Reading substitutions in a nanobody against an archaeal Nudix hydrolase domain protein

The target is a Nudix hydrolase domain-containing protein from a Thermoprotei archaeon.

Target sequence, possibly a single domain: MTVEERKLVFKGSKISVIVEKISGERGVYEAEIVKHPGAVVILPLKKDKIIMVEQYRPAVEENLLELPAGTLEPGEDPFSCAARELEEETGYKPGKLEILGSFYASPGYSNEKLYAFIAEDLILGERKPEIDEDIRVLEIGEDELLRMIERGEIKDSKTLSTFFLYYMKKMLP

Starting nanobody, numbered sequentially rather than by an antibody scheme: EVQLVESGGGLVQAGESLRLSCAASGSPLRYTLVGWYRQPPGKQREGVAAIFPFGFTKYAESVKGRFAISKANAKNTVYLQMNSLRPEDTAVYYCKVFKSSLDYWGQGTQVTVSS

Backbone model:
């Protein structure tokens, strides 16, 4: 596979869109690609509760219940981003922060990569949500969250994926 | 507060079967990750089997095909069916419930397999 041509067709505050002309074994085709700086998603544990957020998502026109998450800033490492985003969105600082893994959001058209973390020993800090974030912070029991997942009430893929990674790491015999 | 009581251990001959029970009180197990662990004489505690909230199961390689973990939500109880027992399966068996940053353990039940 060889990239023959690359054209920037949109540049926004968080994403850009490029079109690439790709020469492959079956001929030349175009790919529409969303470029994203990457993101973190954090599973914050507080005793028997998980700290979650509910926010309006314009792309789907719904309020969604999600794990705290945010976009990497230029030059920012994922650990620093996770600690910063957790505090900004929820008001909690992590006393202990560990990576669970990483995954792509939607590799069919986007290079967005998410780094998933578990945060423990939470410490109260300052909440500073961005102007475009209508966020409510909630404490959800783990059994309640699993019940919601079973019923299909959790729609956010990064939340589902992070919770799955958490379980895979937690119980290995 | 979750409390766990294991039962069903005992002395058996190699090749025989036992079924262990872990009865929980204080919290439903329906949406709970539950594991069985064992501590052989003079060794560290090791994982044996786990059952996920949606019925996925995992087993230690040494027990695959011989042990089966299951859950009865109506009885709030998790079971470990142990078939084709070997002397090396001799251990104190514990159940464990995972609750976010909290873990709950039972007090254990002794299984002794004689040759």
């Amino acid at each position: 596979m060889t990239v023959e041509e690359r054209k920037l067709v949109f540049k926004g505050s968080k994403i850009s869109v490029i079109v690439e002309k790709i020469s492959g074994e079956r001929g030349v085709y175009e790919a529409e690609i969303v470029k994203h700086p990457g993101a973190v998603v954090i599973l914050p544990l507080k005793k028997d509760k998980i700290i979650m957020v509910e926010q309006y998502r314009p792309a789907v026109e719904e309020n969604l219940l999600e794990l705290p998450a945010g976009t990497l800033e230029p030059g920012e490492d994922p650990f620093s981003c996770a600690a910063r985003e957790l505090e900004e969105e929820t008001g909690y600082k992590p006393g202990k922060l560990e990576i669970l893994g990483s995954f792509y959001a939607s590799p069919g058209y986007s290079n967005e990569k998410l780094y998933a973390f578990i945060a423990e020993d939470l410490i109260l800090g300052e909440r500073k949500p961005e102007i475009d974030e209508d966020i409510r912070v909630l404490e959800i029991g783990e059994d309640e969250l699993l019940r919601m997942i079973e019923r299909g009430e959790i729609k956010d893929s990064k939340t589902l994926s992070t919770f799955f990674l958490y379980y895979m790491k937690k119980m290995l015999p | 507060e979750v409390q766990l009581v294991e039962s069903g251990g005992g002395l058996v001959q190699a090749g025989e079967s036992l079924r262990l029970s872990c009865a929980a009180s204080g919290s439903p197990l329906r949406y709970t990750l539950v594991g069985w662990y064992r501590q052989p004489p003079g060794k560290q505690r090791e994982g044996v089997a786990a059952i996920f909230p949606f019925g996925f199961t995992k087993y230690a390689e040494s027990v695959k095909g011989r042990f089966a973990i299951s859950k009865a939500n109506a009885k709030n109880t998790v079971y470990l069916q142990m078939n084709s027992l070997r002397p090396e399966d001799t251990a104190v068996y514990y159940c464990k419930v995972f609750k976010s940053s909290l873990d709950y353990w039972g007090q254990g039940t002794q299984v002794t397999v004689s040759s």

All structures and binding changes here are computed predictions, not experimental observations.

The first candidate is Ser101Asp, in CDR3 of the starting design, which serves as the initial reference. Ser101 rests against the target's Leu45 and hydrogen bonds to the backbone of its Lys47. Predicted affinity decreases. The variant cannot be placed reliably, but a carboxylate is probably a poor fit beside a leucine and near the target's acidic Asp48 and Glu120.

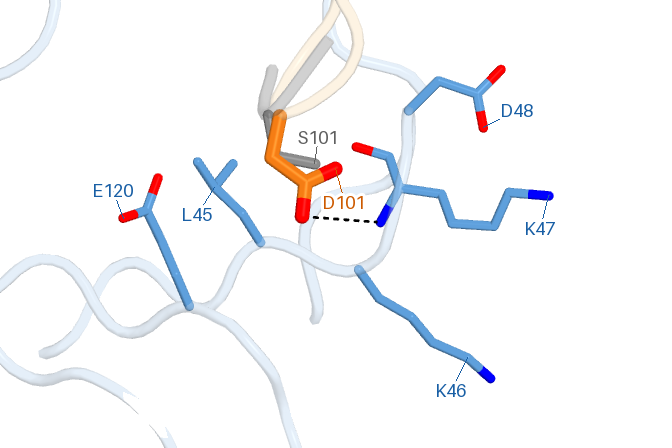
Ser101Asp beside target Leu45, Lys47, Asp48 and Glu120, with the old side chain gray, the new one orange and target residues blue. Dashes in these pictures mark polar contacts in a single prediction; only those that persist from model to model count as bonds in the text.

Leu102Arg changes the next CDR3 residue, a leucine lying against the target's Lys47. This candidate is predicted to bind better and becomes the reference. Arg102 itself has no consistent partner. Instead, the nanobody's Ser101 loses its bonds to Lys47, while Phe98 gains contact with target Tyr166 and Tyr167, and Phe56 with target Met168. The benefit may therefore be indirect, with the loop leaving Lys47 and the aromatic side chains settling closer to the target.

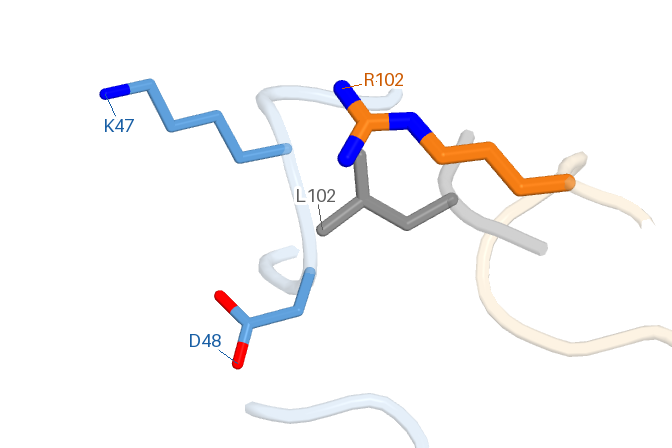
Leu102Arg with target Lys47 and Asp48.

With Arg102 in place, Ser100Gly removes a CDR3 side chain that touches the target's Asp48. This serine also hydrogen bonds to target Glu142 through both its hydroxyl and its backbone. The candidate is expected to be a much weaker binder, and its position on the target is uncertain. Glycine has no hydroxyl to offer the glutamate and makes a loop more flexible, either of which could contribute.

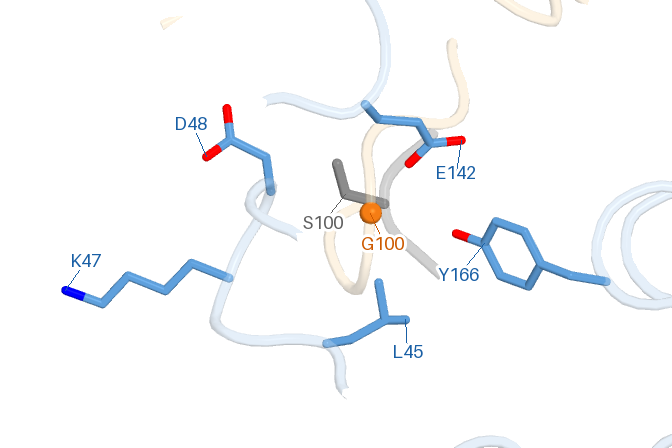
Ser100Gly with target Lys47, Asp48, Glu142 and Tyr166.

Ser101Asp comes up again, now on the Arg102 background. Here the serine hydrogen bonds to the target's Glu120, and its backbone to target Tyr166. Predicted affinity decreases sharply, with no dependable binding geometry. A hydroxyl can donate a hydrogen bond to glutamate, whereas aspartate normally cannot and brings a like charge, so repulsion could explain the loss on both backgrounds.

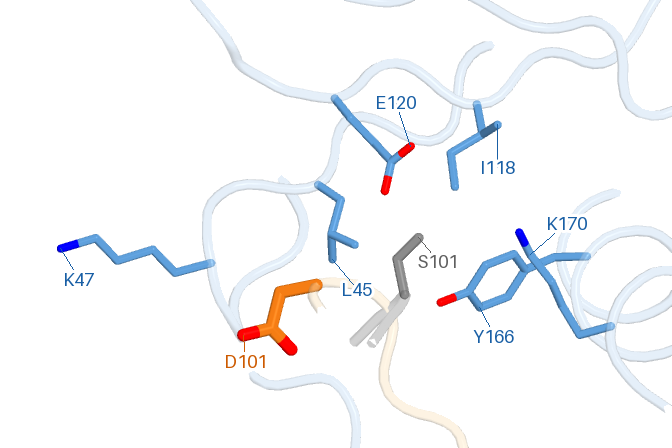
Ser101Asp laid onto the earlier design's pose, with target Leu45, Lys47, Glu120 and Tyr166.

In CDR2, Phe52Arg replaces a ring that sits against the target's Tyr167, Met168 and Met171. The result is far inferior by the score, and no trustworthy complex emerges. Arginine probably struggles because it puts a long, charged side chain into a largely nonpolar patch. That argues against arginine here without showing that the ring is needed.

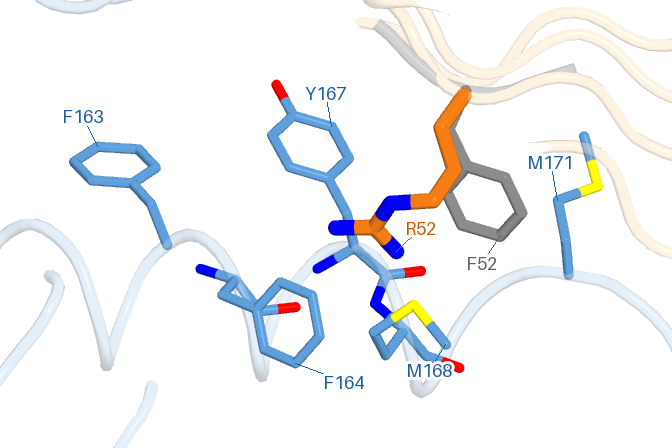
Phe52Arg laid onto the earlier design's pose, with target Phe164, Tyr167, Met168 and Met171.

Phe98Gln alters the CDR3 phenylalanine that contacts target Tyr166, Tyr167 and Lys170. The candidate is predicted to bind much worse. Its contacts cannot be assigned with confidence, but a flexible, polar amide is likely a poor stand-in for a flat ring that covers tyrosines and the hydrocarbon stretch of a lysine.

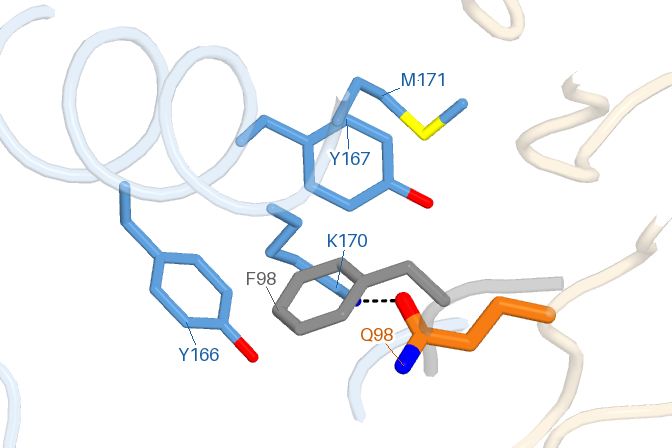
Phe98Gln with target Tyr166, Tyr167, Lys170 and Met171.

Gly35Phe adds a large side chain at the end of CDR1, where the glycine only grazes the target's Met171. Predicted affinity decreases steeply, and the model finds no convincing placement. The apparent gap may not be usable space, since a side chain here could crowd either the methionine or neighboring nanobody residues.

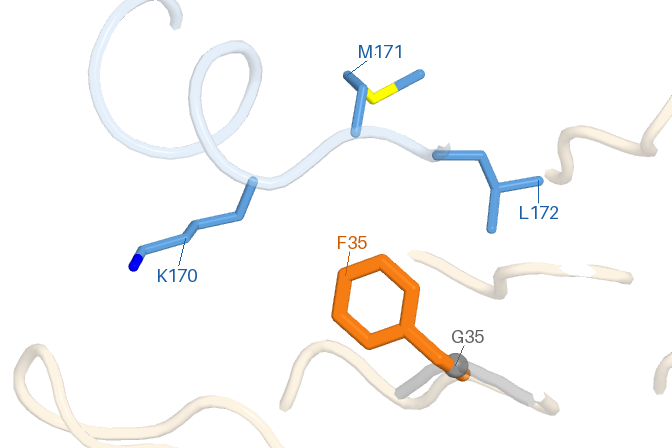
Gly35Phe with target Lys170, Met171 and Leu172.

Gly35Ala adds just a methyl group at the same light contact with target Met171. It too is expected to be a far weaker binder, again without a reliable pose. With both a small and a large addition faring badly, the site seems to need glycine, for clearance or for backbone geometry. The contacts do not distinguish the two.

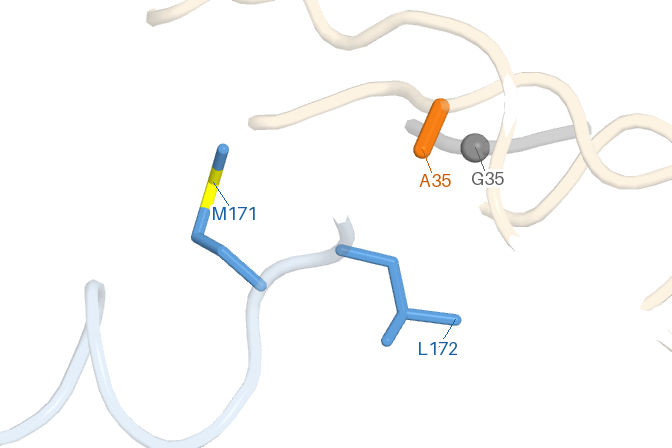
Gly35Ala with target Met171 and Leu172.

Tyr31Ile concerns a CDR1 tyrosine that lies along a target helix, touching Leu146, Arg147 and Glu150 and hydrogen bonding to that glutamate. This candidate is inferior by the score, and its binding mode is unresolved. Isoleucine keeps hydrophobic character but presumably lacks the reach and the hydroxyl to serve this partly charged surface.

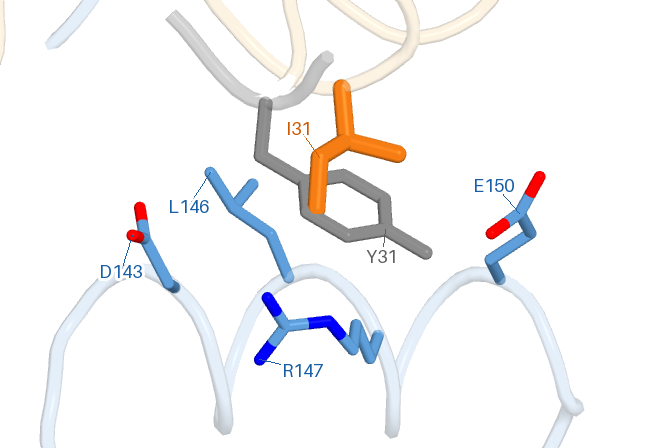
Tyr31Ile with target Asp143, Leu146, Arg147 and Glu150.

Tyr31Arg offers a long, positive side chain in place of the same ring and its hydrogen bond to target Glu150. Predicted affinity decreases. Arg31 forms salt bridges with target Asp143 and Glu150 and still touches Leu146 and Arg147, but its charge sits close to that of Arg147. Elsewhere, the nanobody's Ser101 gains a backbone bond to target Glu142, while the Ser100 side-chain bond to Glu142, the Ser101 bond to target Glu120 and the contact of nanobody Ala50 with target Leu172 disappear. Repulsion and these losses plausibly outweigh the new salt bridges.

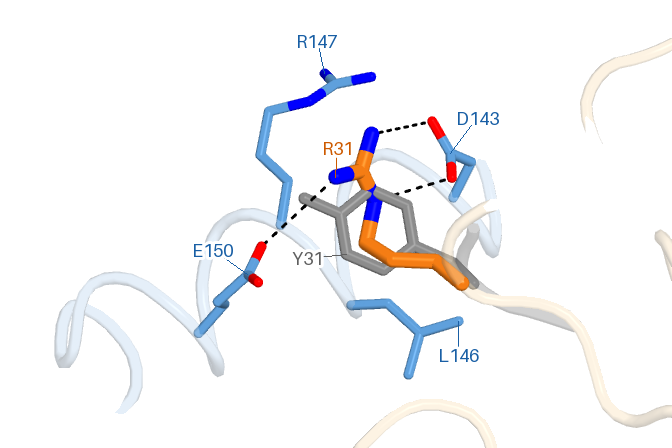
Tyr31Arg with target Asp143, Leu146, Arg147 and Glu150.

Phe54Asn changes the CDR2 ring that covers target Leu146, Ile149 and Glu150. The model predicts much worse binding and gives no firm placement. Asparagine is short and polar, so it probably leaves the leucine and isoleucine on this helix poorly covered.

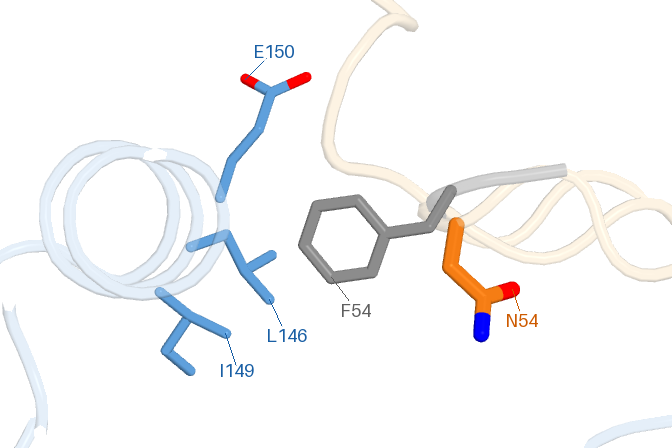
Phe54Asn laid onto the earlier design's pose, with target Leu146, Ile149 and Glu150.

Tyr31Gln puts a neutral amide where the tyrosine meets target Leu146, Arg147 and Glu150. This candidate is far inferior by the score, with no credible pose to inspect. Glutamine could in principle hydrogen bond to the glutamate, but it offers less nonpolar surface. Taken together, the three replacements suggest that tyrosine suits the site by combining a broad ring with a neutral hydrogen bond donor.

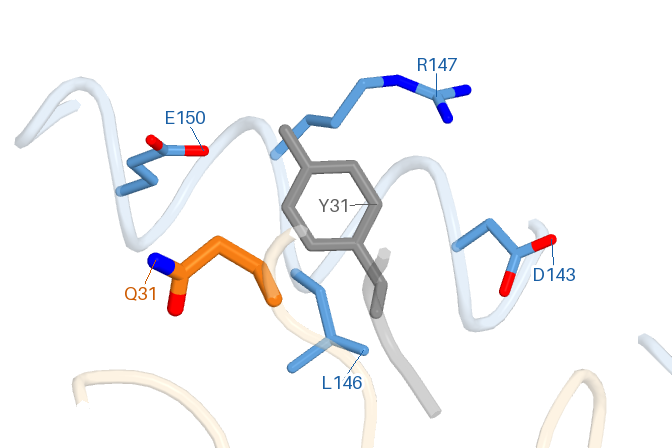
Tyr31Gln with target Asp143, Leu146, Arg147 and Glu150.

Leu33Gly removes a CDR1 side chain that nestles against the target's Tyr167 and Met171. A large decrease in affinity is predicted, and the complex is poorly defined. The likely cost is an empty space where the leucine fitted between hydrophobic neighbors, perhaps along with a looser backbone.

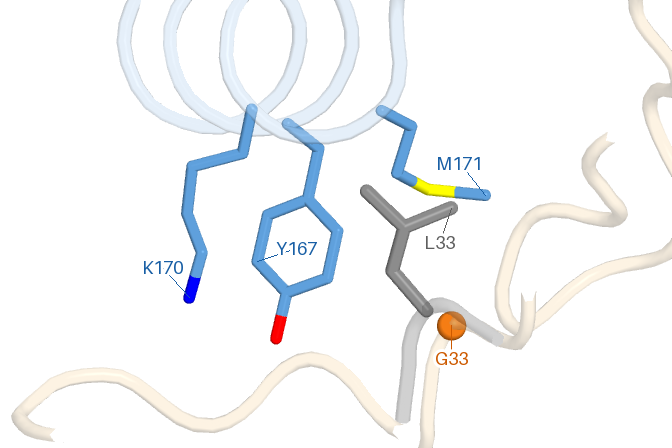
Leu33Gly with target Tyr167, Lys170 and Met171.

Phe56Gln replaces a CDR2 phenylalanine whose one target partner is Met168. It is expected to be a much weaker binder and cannot be positioned with confidence. That single contact hardly explains so large an effect. The ring may shield the edge of the hydrophobic patch or help support CDR2 itself.

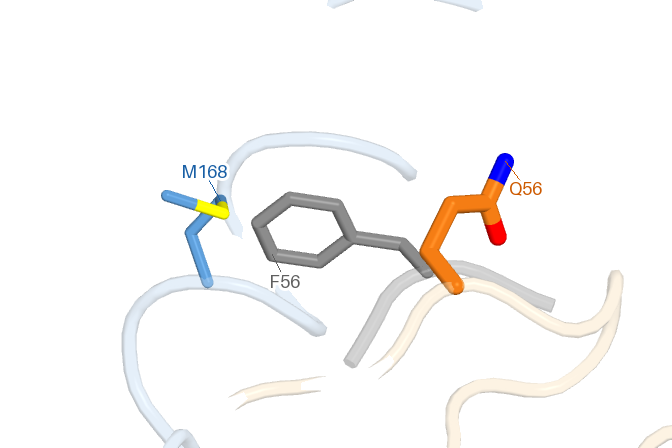
Phe56Gln with target Met168.

Phe52Ala trims the ring that contacts target Tyr167, Met168 and Met171 down to a methyl group. Predicted affinity increases greatly, and this candidate, which retains Arg102, becomes the reference. Ala52 touches only Met171. The nanobody's Phe56 shifts from target Met168 to Phe164, and its Phe98 loses contact with target Tyr167. A reasonable reading is that the original ring crowded the interface and that a small, nonpolar residue allows a better fit. That also agrees with the poor showing of the bulky, charged arginine.

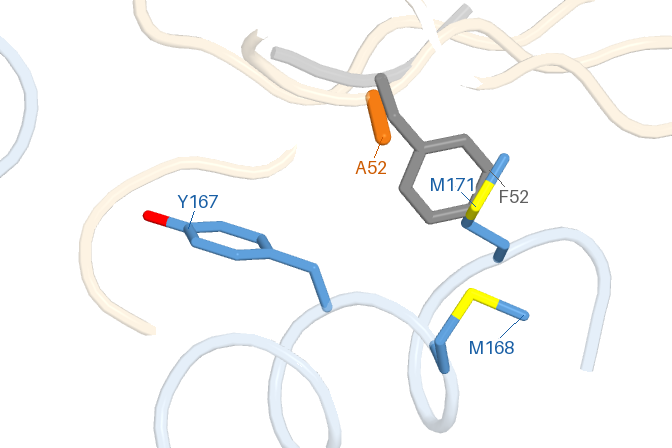
Phe52Ala with target Tyr167, Met168 and Met171.

Ser100Gly is now tested with both Ala52 and Arg102 present. The serine still makes side-chain and backbone hydrogen bonds to target Glu142. The candidate is predicted to bind worse. Gly100 keeps only the backbone bond, and the nanobody's Ser101 gives up target Glu120 while regaining a backbone bond to target Lys47. Its Phe98 also loses target Tyr166. Given losses on two backgrounds, the hydroxyl seems to help hold the surrounding stretch of CDR3 in position.

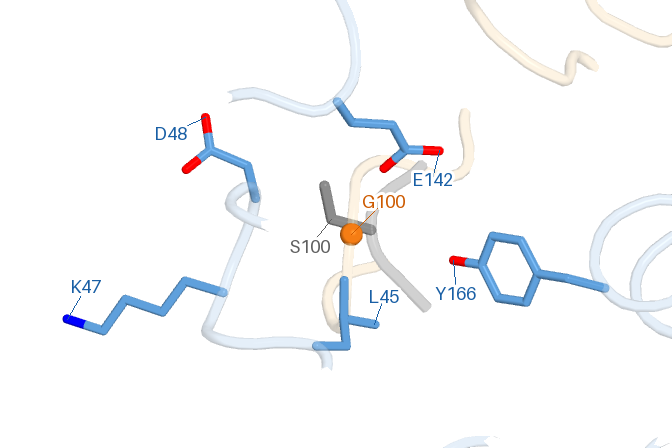
Ser100Gly with target Lys47, Asp48, Glu142 and Tyr166.

Pro53Ile changes the CDR2 proline that touches both Leu146 and Tyr167 of the target. By the score, it is far inferior to the reference. Ile53 keeps Leu146 but not Tyr167, and the bond between nanobody Ser101 and target Glu120 is lost as well. Hydrophobicity alone appears insufficient. Proline's compact ring and restricted backbone probably shape the turn so that it meets both residues.

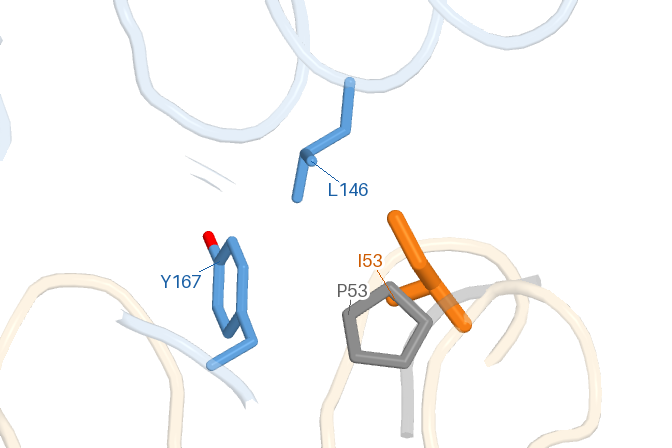
Pro53Ile with target Leu146 and Tyr167.

Leu33Met swaps a branched side chain for an unbranched one at a CDR1 site that now contacts target Lys170 and Met171. Predicted affinity decreases. Met33 keeps both partners and adds target Tyr167, and the nanobody's Phe56 picks up target Met168 and Met171, so the contacts do not account for the loss. Alongside the glycine result, this suggests that the site needs filling and that leucine's shape and lower flexibility suit it better.

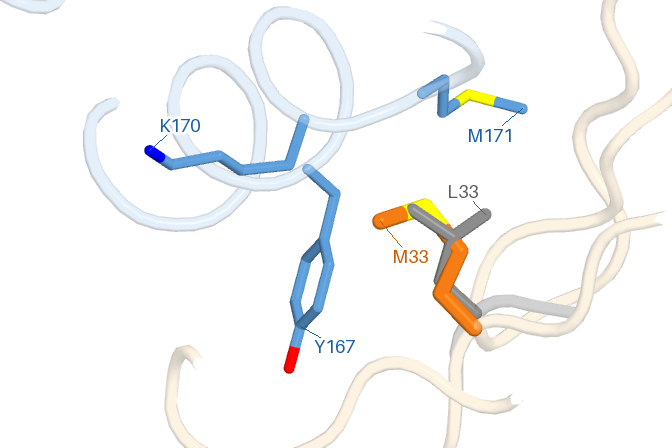
Leu33Met with target Tyr167, Lys170 and Met171.

The best design overall is Phe52Ala + Leu102Arg. It is predicted to bind far better than the starting nanobody, although its modelled interface is only moderately confident.

Final sequence: EVQLVESGGGLVQAGESLRLSCAASGSPLRYTLVGWYRQPPGKQREGVAAIAPFGFTKYAESVKGRFAISKANAKNTVYLQMNSLRPEDTAVYYCKVFKSSRDYWGQGTQVTVSS

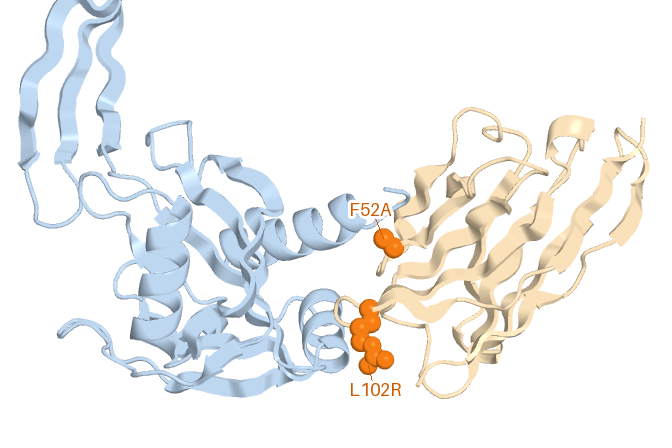
The whole final complex, with the target pale blue, the nanobody pale orange and the side chains changed by Phe52Ala + Leu102Arg as orange spheres.

For this target, the predictions favor a close nonpolar fit bordered by specific polar contacts. Along the target helix bearing Leu146, Ile149 and Glu150, they favor Tyr31 for its ring and hydroxyl, Phe54 for hydrophobic cover, and Pro53 to span Leu146 and Tyr167. Around the target's Phe164, Tyr166, Lys170 and Met171, they favor aromatic rings at nanobody positions 56 and 98, leucine at 33, a small alanine at 52 and no side chain at 35.

In CDR3, the predictions favor small hydroxyl side chains at 100 and 101, facing target Glu142 and Glu120, and arginine over leucine at 102, apparently for indirect reasons. The final model also has salt bridges from nanobody Arg30 and Lys99 to target Glu150 and Asp143, and contacts from Tyr37, Ala50 and Lys58 to target Leu172, but none of those nanobody positions is tested.

The predictions disfavor negative charge at 101, bulk at 35 or 52, amides in place of the interface rings, and glycine at 33 or 100. They also caution against judging by added contacts: Arg31 and Met33 both gain interactions and are predicted to bind worse, while Ala52 gives up contacts and brings the largest predicted gain.